Designing a helical minibinder for a UBX domain

How can a pair of helices fit a surface where oily side chains lie among charges, amides and exposed strand backbone? Covering nonpolar atoms is generally favorable, but a polar group that loses its water needs a new partner. This is the problem posed by the UBX domain of the AN1-type zinc finger and UBX domain-containing protein DDB_G0268260 from Dictyostelium discoideum.

Target sequence: SSEEIGEIGIIQTNGARIQYDFMATDTLRSVQKFINSNRTDGTCSYALCTQPTGNPFTLNQLNLSIRQLGLLPVSTLYM

Starting binder, 80 residues: SLAEELEEEIREDIRRFARVLRVRVDRLLGLAREAAEAGSEERRRIEEQIFNKIDYLNEMERAFIQSLRAEVAEGAAQEQ

Predicted starting complex, target first:
């Protein structure tokens, strides 16, 4: 059967939502690359969280996959 | 070279998108098969799911194209 996909929505700093599919093996760095090329809320520095308030992902987690971060099959991230 | 690195990055992004698209298409074909076996009310619900997923694929394609354009633009700027 098919490889597993993570459907990742991102709530930007201005409240607008963007969304994209990632393979379960894609890394959080891939998510950042997508945000940087598709964001509509400006260019200010940001961190990513799994909740509107909470500890952001760390630099050490950028190489972890969507599966390793527990983001399958559907997740919402907050900038 | 920078040109070779940019080309390889674009190729990898295209390959990744193609893999995602294939998974999504396979799932759509599964839903179509399920709809063909369903009663009329269940078929209608499955068909609505198919249309919604196709709309999602169109949005994903637009985002993918935007990502490629950003890569090409960044590569051209670096060669200036």
């Amino acid at each position: 059967s098919s490889e597993e996909i993570g459907e990742i929505g991102i709530i930007q700093t201005n409240g607008a939502r963007i969304q994209y599919d990632f393979m379960a093996t894609d890394t959080l760095r891939s998510v950042q690359k997508f945000i940087n090329s598709n964001r509509t809320d400006g260019t200010c520095s940001y961190a990513l969280c799994t909740q509107p308030t909470g500890n952001p992902f760390t630099l050490n987690q950028l190489n972890l996959s969507i599966r390793q971060l527990g983001l399958l099959p559907v997740s919402t991230l907050y900038m | 070279s920078l040109a070779e690195e940019l080309e390889e990055e674009i190729r990898e992004d295209i390959r990744r998108f193609a893999r995602v698209l294939r998974v999504r298409v396979d799932r759509l074909l599964g839903l179509a098969r399920e709809a063909a076996e369903a009663g009329s009310e269940e078929r209608r619900r499955i068909e609505e799911q198919i249309f919604n997923k196709i709309d999602y694929l169109n949005e994903m394609e637009r985002a993918f194209i935007q990502s490629l354009r950003a890569e090409v633009a960044e590569g051209a700027a670096q060669e200036q």

All structures and binding changes here come from a computer model's assessment of each variant, and none is measured. Each step mutates the current lead, the best design so far.

Step 1. Say we put E9->D and R19->Y into the binder's first helix. Gain, loss, or no real change in binding?

Result: A predicted gain. Binder R19 only grazes target M23, whereas tyrosine rests against both I5 and M23. The shorter D9 gives up a salt bridge to target K33. Better nonpolar coverage may outweigh that loss, though neither mutation is tested alone. Both carry forward.

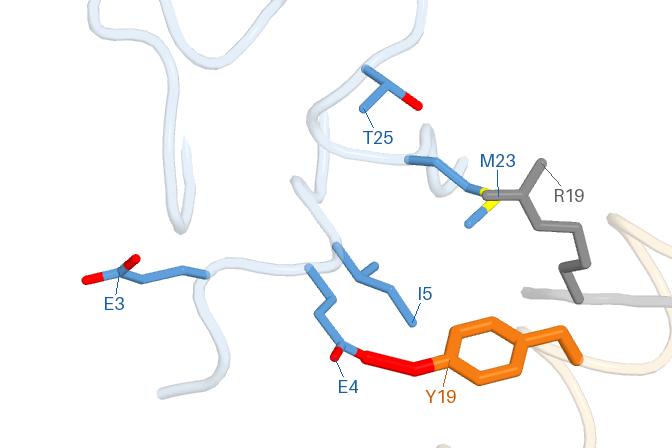
R19->Y near target E4, I5 and M23, with the old side chain gray, the new one orange and target residues blue. In every panel, a dashed line is a polar contact in that particular model; a bond that most other predictions lack is treated as absent in the text.

Step 2. Does the variant with V20->R and Q66->H bind less or more avidly than the current lead?

Result: Far less avidly, the model predicts. In helix 1, arginine keeps valine's contacts with target I5 and D21 and reaches Y20, F22 and M23. In helix 2, H66 adds a hydrogen bond to the target's S37 backbone. Partly burying a charge may cost more than these contacts repay. The lead stays.

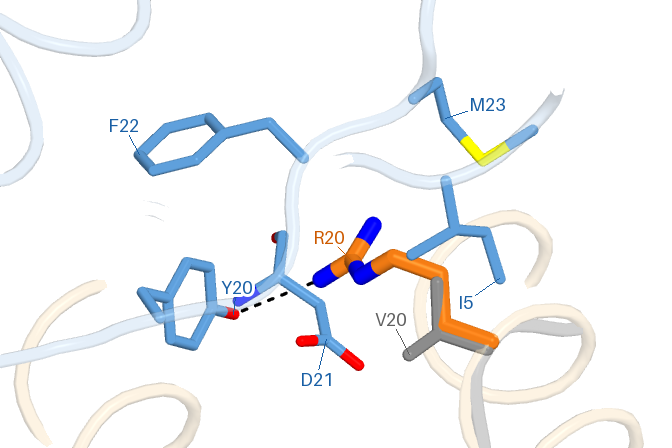
V20->R beside target I5, Y20, D21, F22 and M23.

Step 3. True or false: R11->N with R24->V, both in helix 1, would boost affinity.

Result: False; predicted affinity falls sharply. Binder R11 has no lasting target contact, but R24 forms salt bridges with target E7 and D21, which valine cannot make. That is the likelier cause, although the model cannot place this variant reliably. Both mutations are dropped.

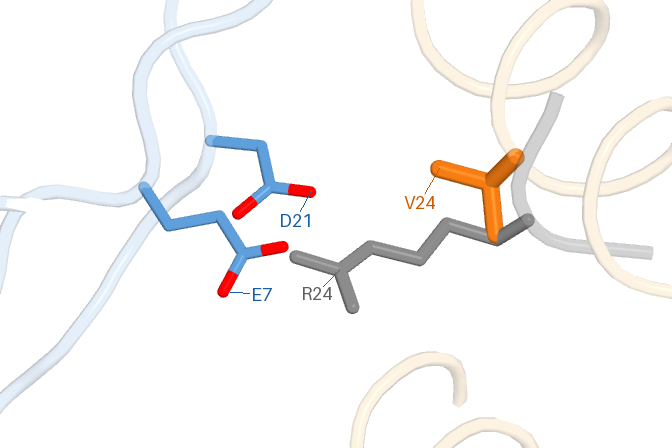
R24->V beside target E7 and D21.

Step 4. Is the variant with V20->I and A63->Y likely to gain or lose affinity?

Result: A gain is predicted, and this becomes the current lead. Isoleucine extends valine's reach to target F22 and M23 without adding charge. In helix 2, tyrosine retains alanine's contacts with target Y20 and F34 and adds I18 and N38. Either larger side chain could be improving the fit.

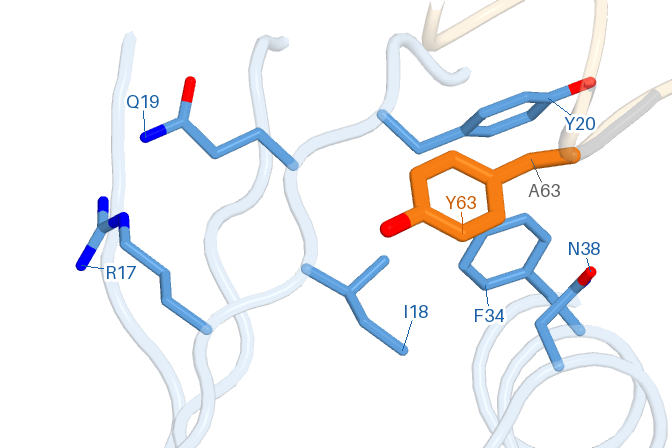
A63->Y among target I18, Y20, F34 and N38.

Step 5. Is the variant with R24->Y and Y63->I worse at binding than the current lead?

Result: Yes, far worse in the model. Binder Y24 touches target I5 but replaces the salt bridge to D21 with a hydrogen bond. Binder I63 keeps target Y20 and F34 while losing I18 and N38. Lost charge pairing and reduced coverage may both matter, and the lead stands.

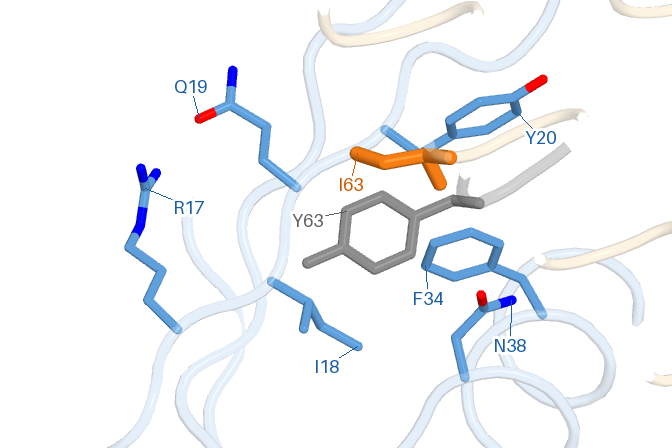
Y63->I among target I18, Y20, F34 and N38.

Step 6. Suppose we introduce Y19->W and Q66->M. Gain, loss, or no real change?

Result: A predicted loss, so neither stays. Tryptophan spreads beyond target M23 onto E4 and I5. Methionine, however, gives up glutamine's hydrogen bonds to target N38 and the S37 backbone, and only brushes N38. This polar end of a target helix may prefer a polar partner.

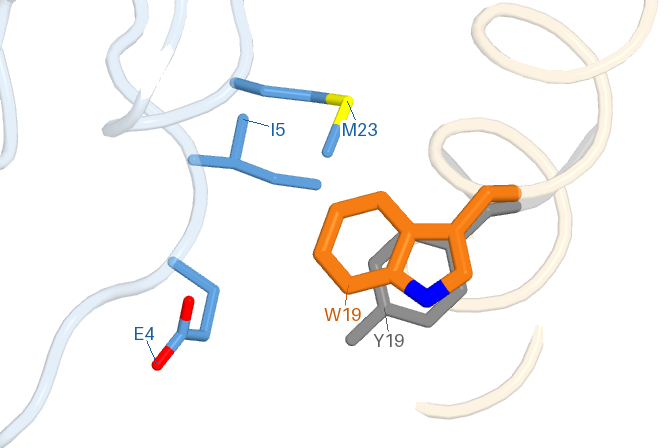
Y19->W beside target E4, I5 and M23.

Step 7. With K53->R and Y63->A in helix 2, does the binder hold the target less or more avidly?

Result: About equally avidly, by prediction. Unlike lysine, R53 forms a salt bridge to target E7, while A63 keeps target Y20 and F34 but loses I18 and N38. The effects may cancel, or both may be small. The lead is unchanged.

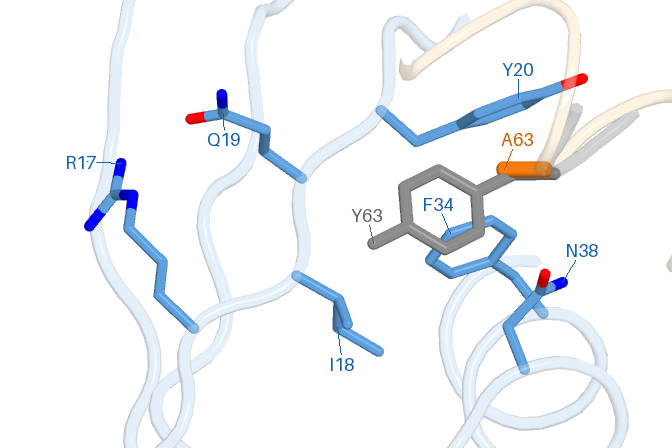
Y63->A among target I18, Y20, F34 and N38.

Step 8. True or false: Y63->W with F64->Y would raise affinity.

Result: False; computed affinity drops steeply, and the pair is discarded. In the lead, both helix 2 residues lean on target Y20. A larger ring beside an added hydroxyl might crowd that spot, but the variant has no dependable modelled arrangement to confirm this.

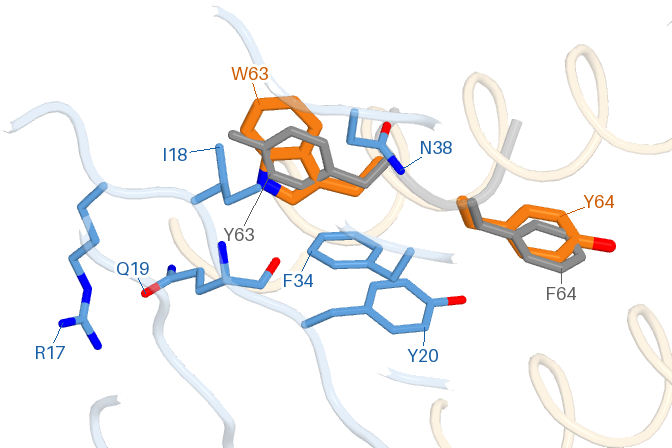
Y63->W and F64->Y near target I18, Y20, F34 and N38.

Step 9. Would you expect I20->S with S67->H to gain or lose affinity?

Result: A large loss is predicted, and the binder's placement becomes uncertain. Small, polar serine probably cannot replace isoleucine against target I5, D21, F22 and M23. In helix 2, histidine may also disrupt the hydrogen bond from binder S67 to target N38. Neither is kept.

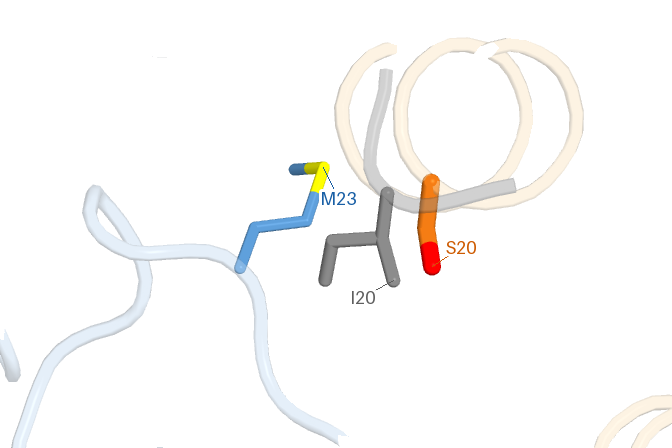
I20->S near target M23, with the old binder laid onto the new pose.

Step 10. Is the variant with D9->E and Y63->L a poorer binder than the current lead?

Result: No, it is predicted to be slightly better, and both mutations carry forward. The longer E9 recovers the salt bridge to target K33. Leucine loses target I18 but still fits against Y20, F34 and N38, and its backbone hydrogen-bonds to N38. An aromatic ring appears unnecessary here.

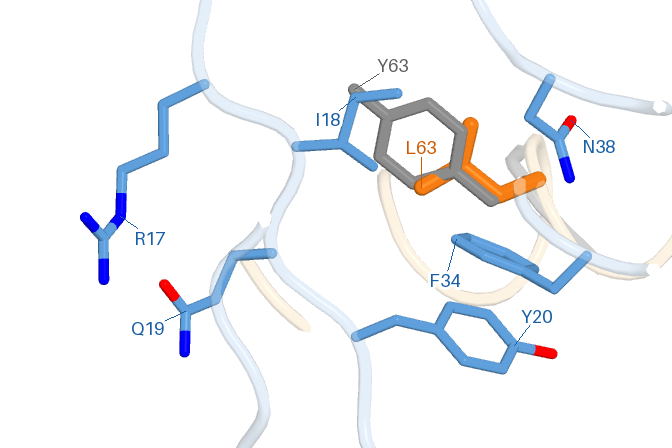
Y63->L among target I18, Y20, F34 and N38.

Step 11. Say we make L63->Y and S67->N. Gain, loss, or no real change?

Result: A large predicted loss, so the lead holds. Tyrosine adds target I18 and Q19, and N67, like serine, hydrogen-bonds to target N38. However, binder Q66 loses its bond to N38, and binder I20 loses target F22. Since an earlier lead accommodates Y63, suspicion falls on N67 or the combination.

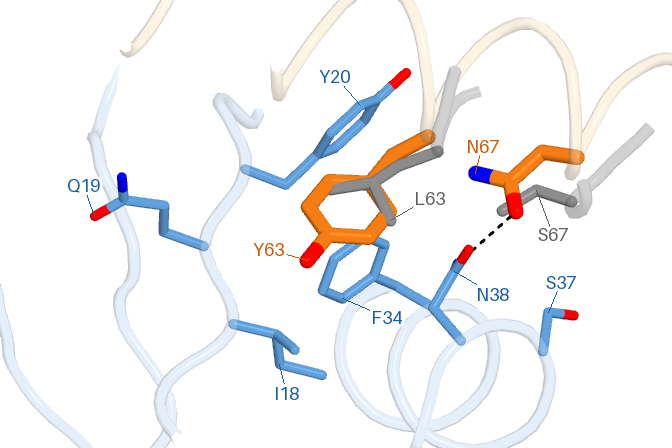
L63->Y and S67->N near target Y20, F34, S37 and N38.

Step 12. Do M60->Q and A70->S, both in helix 2, make binding less or more avid?

Result: Slightly less avid in the model. Binder M60 lies against target Y20 and D21; glutamine hydrogen-bonds to the backbone of Q19 and D21. Binder S70 bonds to target S37, which alanine only skims. Yet binder Y56 loses its bonds to the target backbone, so the new bonds may merely displace useful ones. Neither mutation stays.

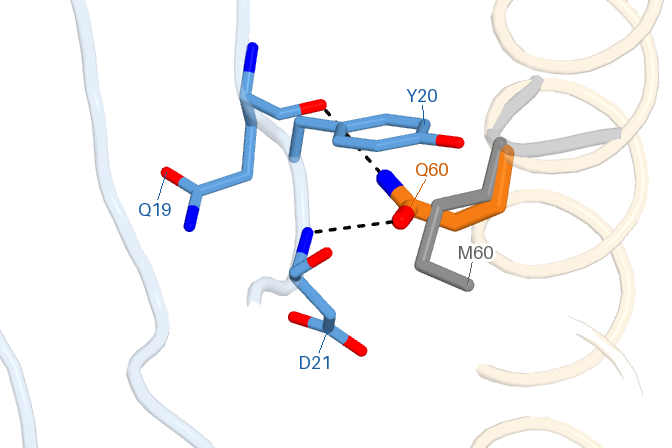
M60->Q beside target Q19, Y20 and D21.

Step 13. True or false: Y19->S with R24->K would strengthen binding.

Result: False; predicted affinity stays about level, and the lead remains. Lysine preserves arginine's salt bridges to target E7 and D21, suggesting that positive charge is what counts. Serine loses tyrosine's hydrogen bond to target E4 but still touches M23, so the ring seems dispensable in this pairing.

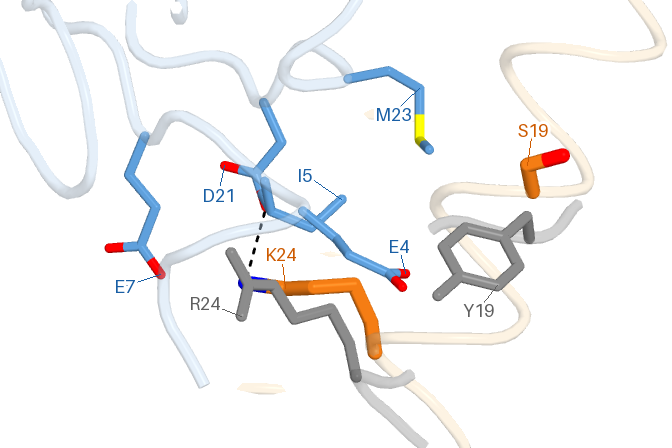
R24->K and Y19->S near target E4, E7, D21 and M23.

Step 14. Is affinity likely to rise or fall with R24->Y and L63->V?

Result: It is predicted to fall a long way, and both are rejected. Tyrosine removes the charge facing target E7 and D21, and valine has less reach than leucine toward target Y20, F34 and N38. With no reliable placement for the variant, these explanations remain tentative.

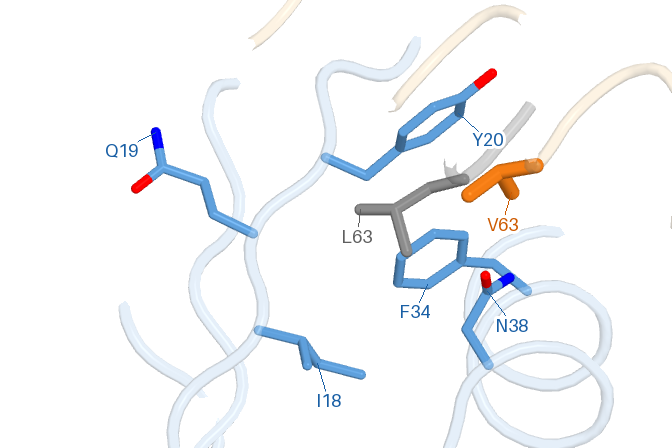
L63->V among target Y20, F34 and N38.

Step 15. Does the variant with I20->V and Q66->S bind worse than the current lead?

Result: Yes, the model predicts worse binding. Valine keeps target I5 and D21 but no longer reaches F22 and M23. Serine preserves the hydrogen bond to target N38 and adds one to the S37 backbone, making the shortened hydrophobic side chain the likelier cause. The lead stands.

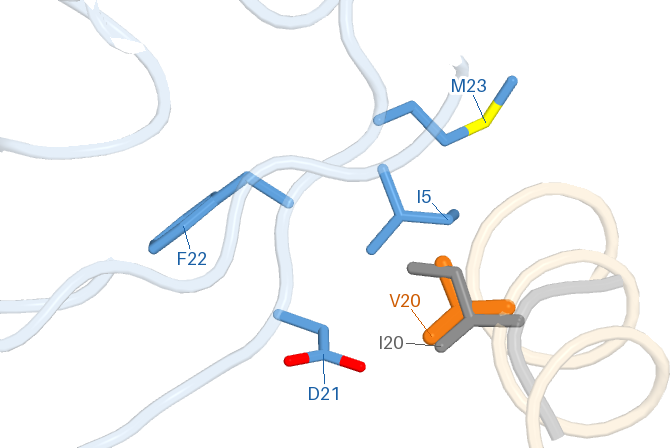
I20->V beside target I5, D21, F22 and M23.

Step 16. Suppose the binder receives Y19->R and R24->T. Gain, loss, or no real change?

Result: A predicted loss. Binder R19 keeps target M23 but loses the bond to E4. Binder T24 scarcely meets target I5 and makes neither salt bridge, while binder I20 slips off target I5 and F22. Leaving the target's acids unpaired plausibly contributes. Neither mutation is retained.

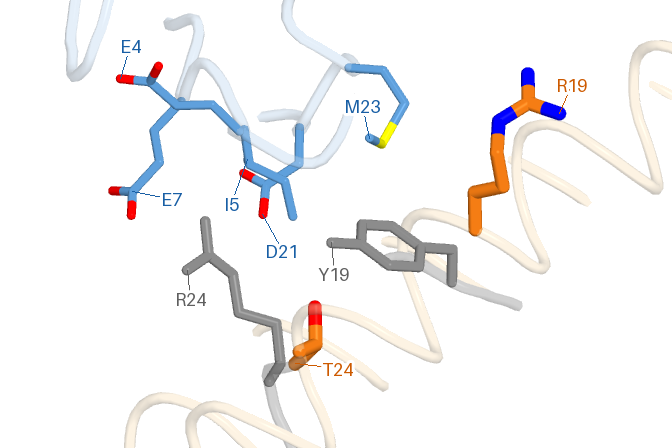
Y19->R and R24->T near target E4, E7, D21 and M23.

Step 17. Does the variant with I20->L and S67->Q bind less or more avidly?

Result: Less avidly, by prediction, so it is set aside. Leucine touches the same target residues as isoleucine. Glutamine lies against target K33 and S37 instead of bonding to N38. That missing bond may explain the decline, though leucine's different branching could also matter.

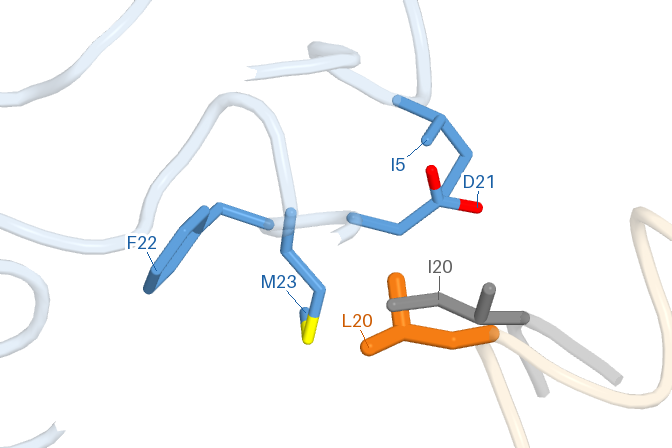
I20->L beside target I5, D21, F22 and M23.

Step 18. True or false: Y19->R with L63->A would improve affinity.

Result: False; modelled affinity goes far down. Binder R19 leaves target E4 and M23 for E3. Alanine keeps target Y20, F34 and the backbone bond to N38, but no longer nestles against N38. Binder Y56 also loses its hold on target Y20. Loosening on both helices may add up, and the lead stays.

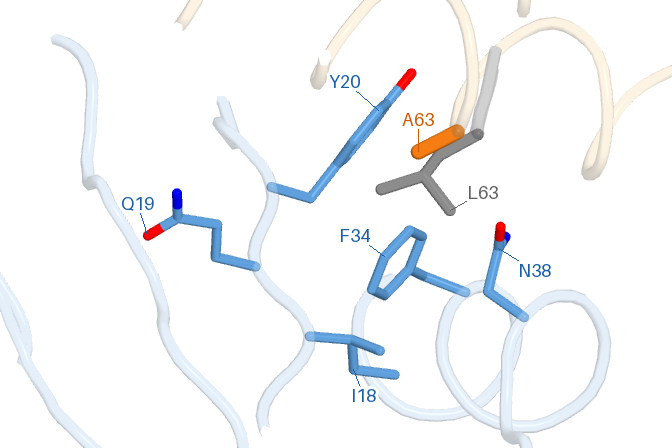
L63->A among target Y20, F34 and N38.

The best design overall comes from step 10 and is predicted to bind far better than the start. Its net mutations are R19->Y, V20->I and A63->L, with position 9 back at glutamate.

Final sequence: SLAEELEEEIREDIRRFAYILRVRVDRLLGLAREAAEAGSEERRRIEEQIFNKIDYLNEMERLFIQSLRAEVAEGAAQEQ

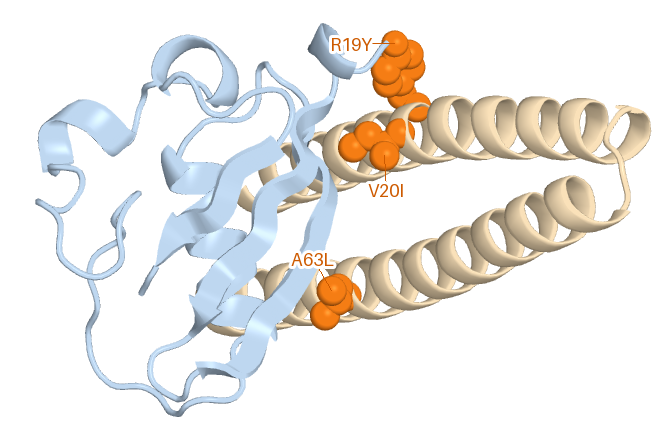
The final complex, with the target pale blue, the binder pale orange and side chains that differ from the start as orange spheres.

What does this target want? On binder helix 1, the predictions favor isoleucine at 20 against target I5, D21, F22 and M23, and arginine or lysine at 24 facing target E7 and D21. Tyrosine at 19 suits target E4 and M23, though serine appears tolerated. Binder E9 and R16 supply further salt bridges to target K33 and D26.

On helix 2, the predictions favor keeping Y56 and M60 along the target strand around Y20 and D21, leucine at 63 against target Y20 and F34, and Q66 and a small S67 as hydrogen-bond partners for target N38. They disfavor an uncharged residue at 24, a smaller or charged one at 20, arginine at 19 and extra bulk at 67. Because the mutations come in pairs, each preference is an inference, and added contacts alone do not assure better predicted binding.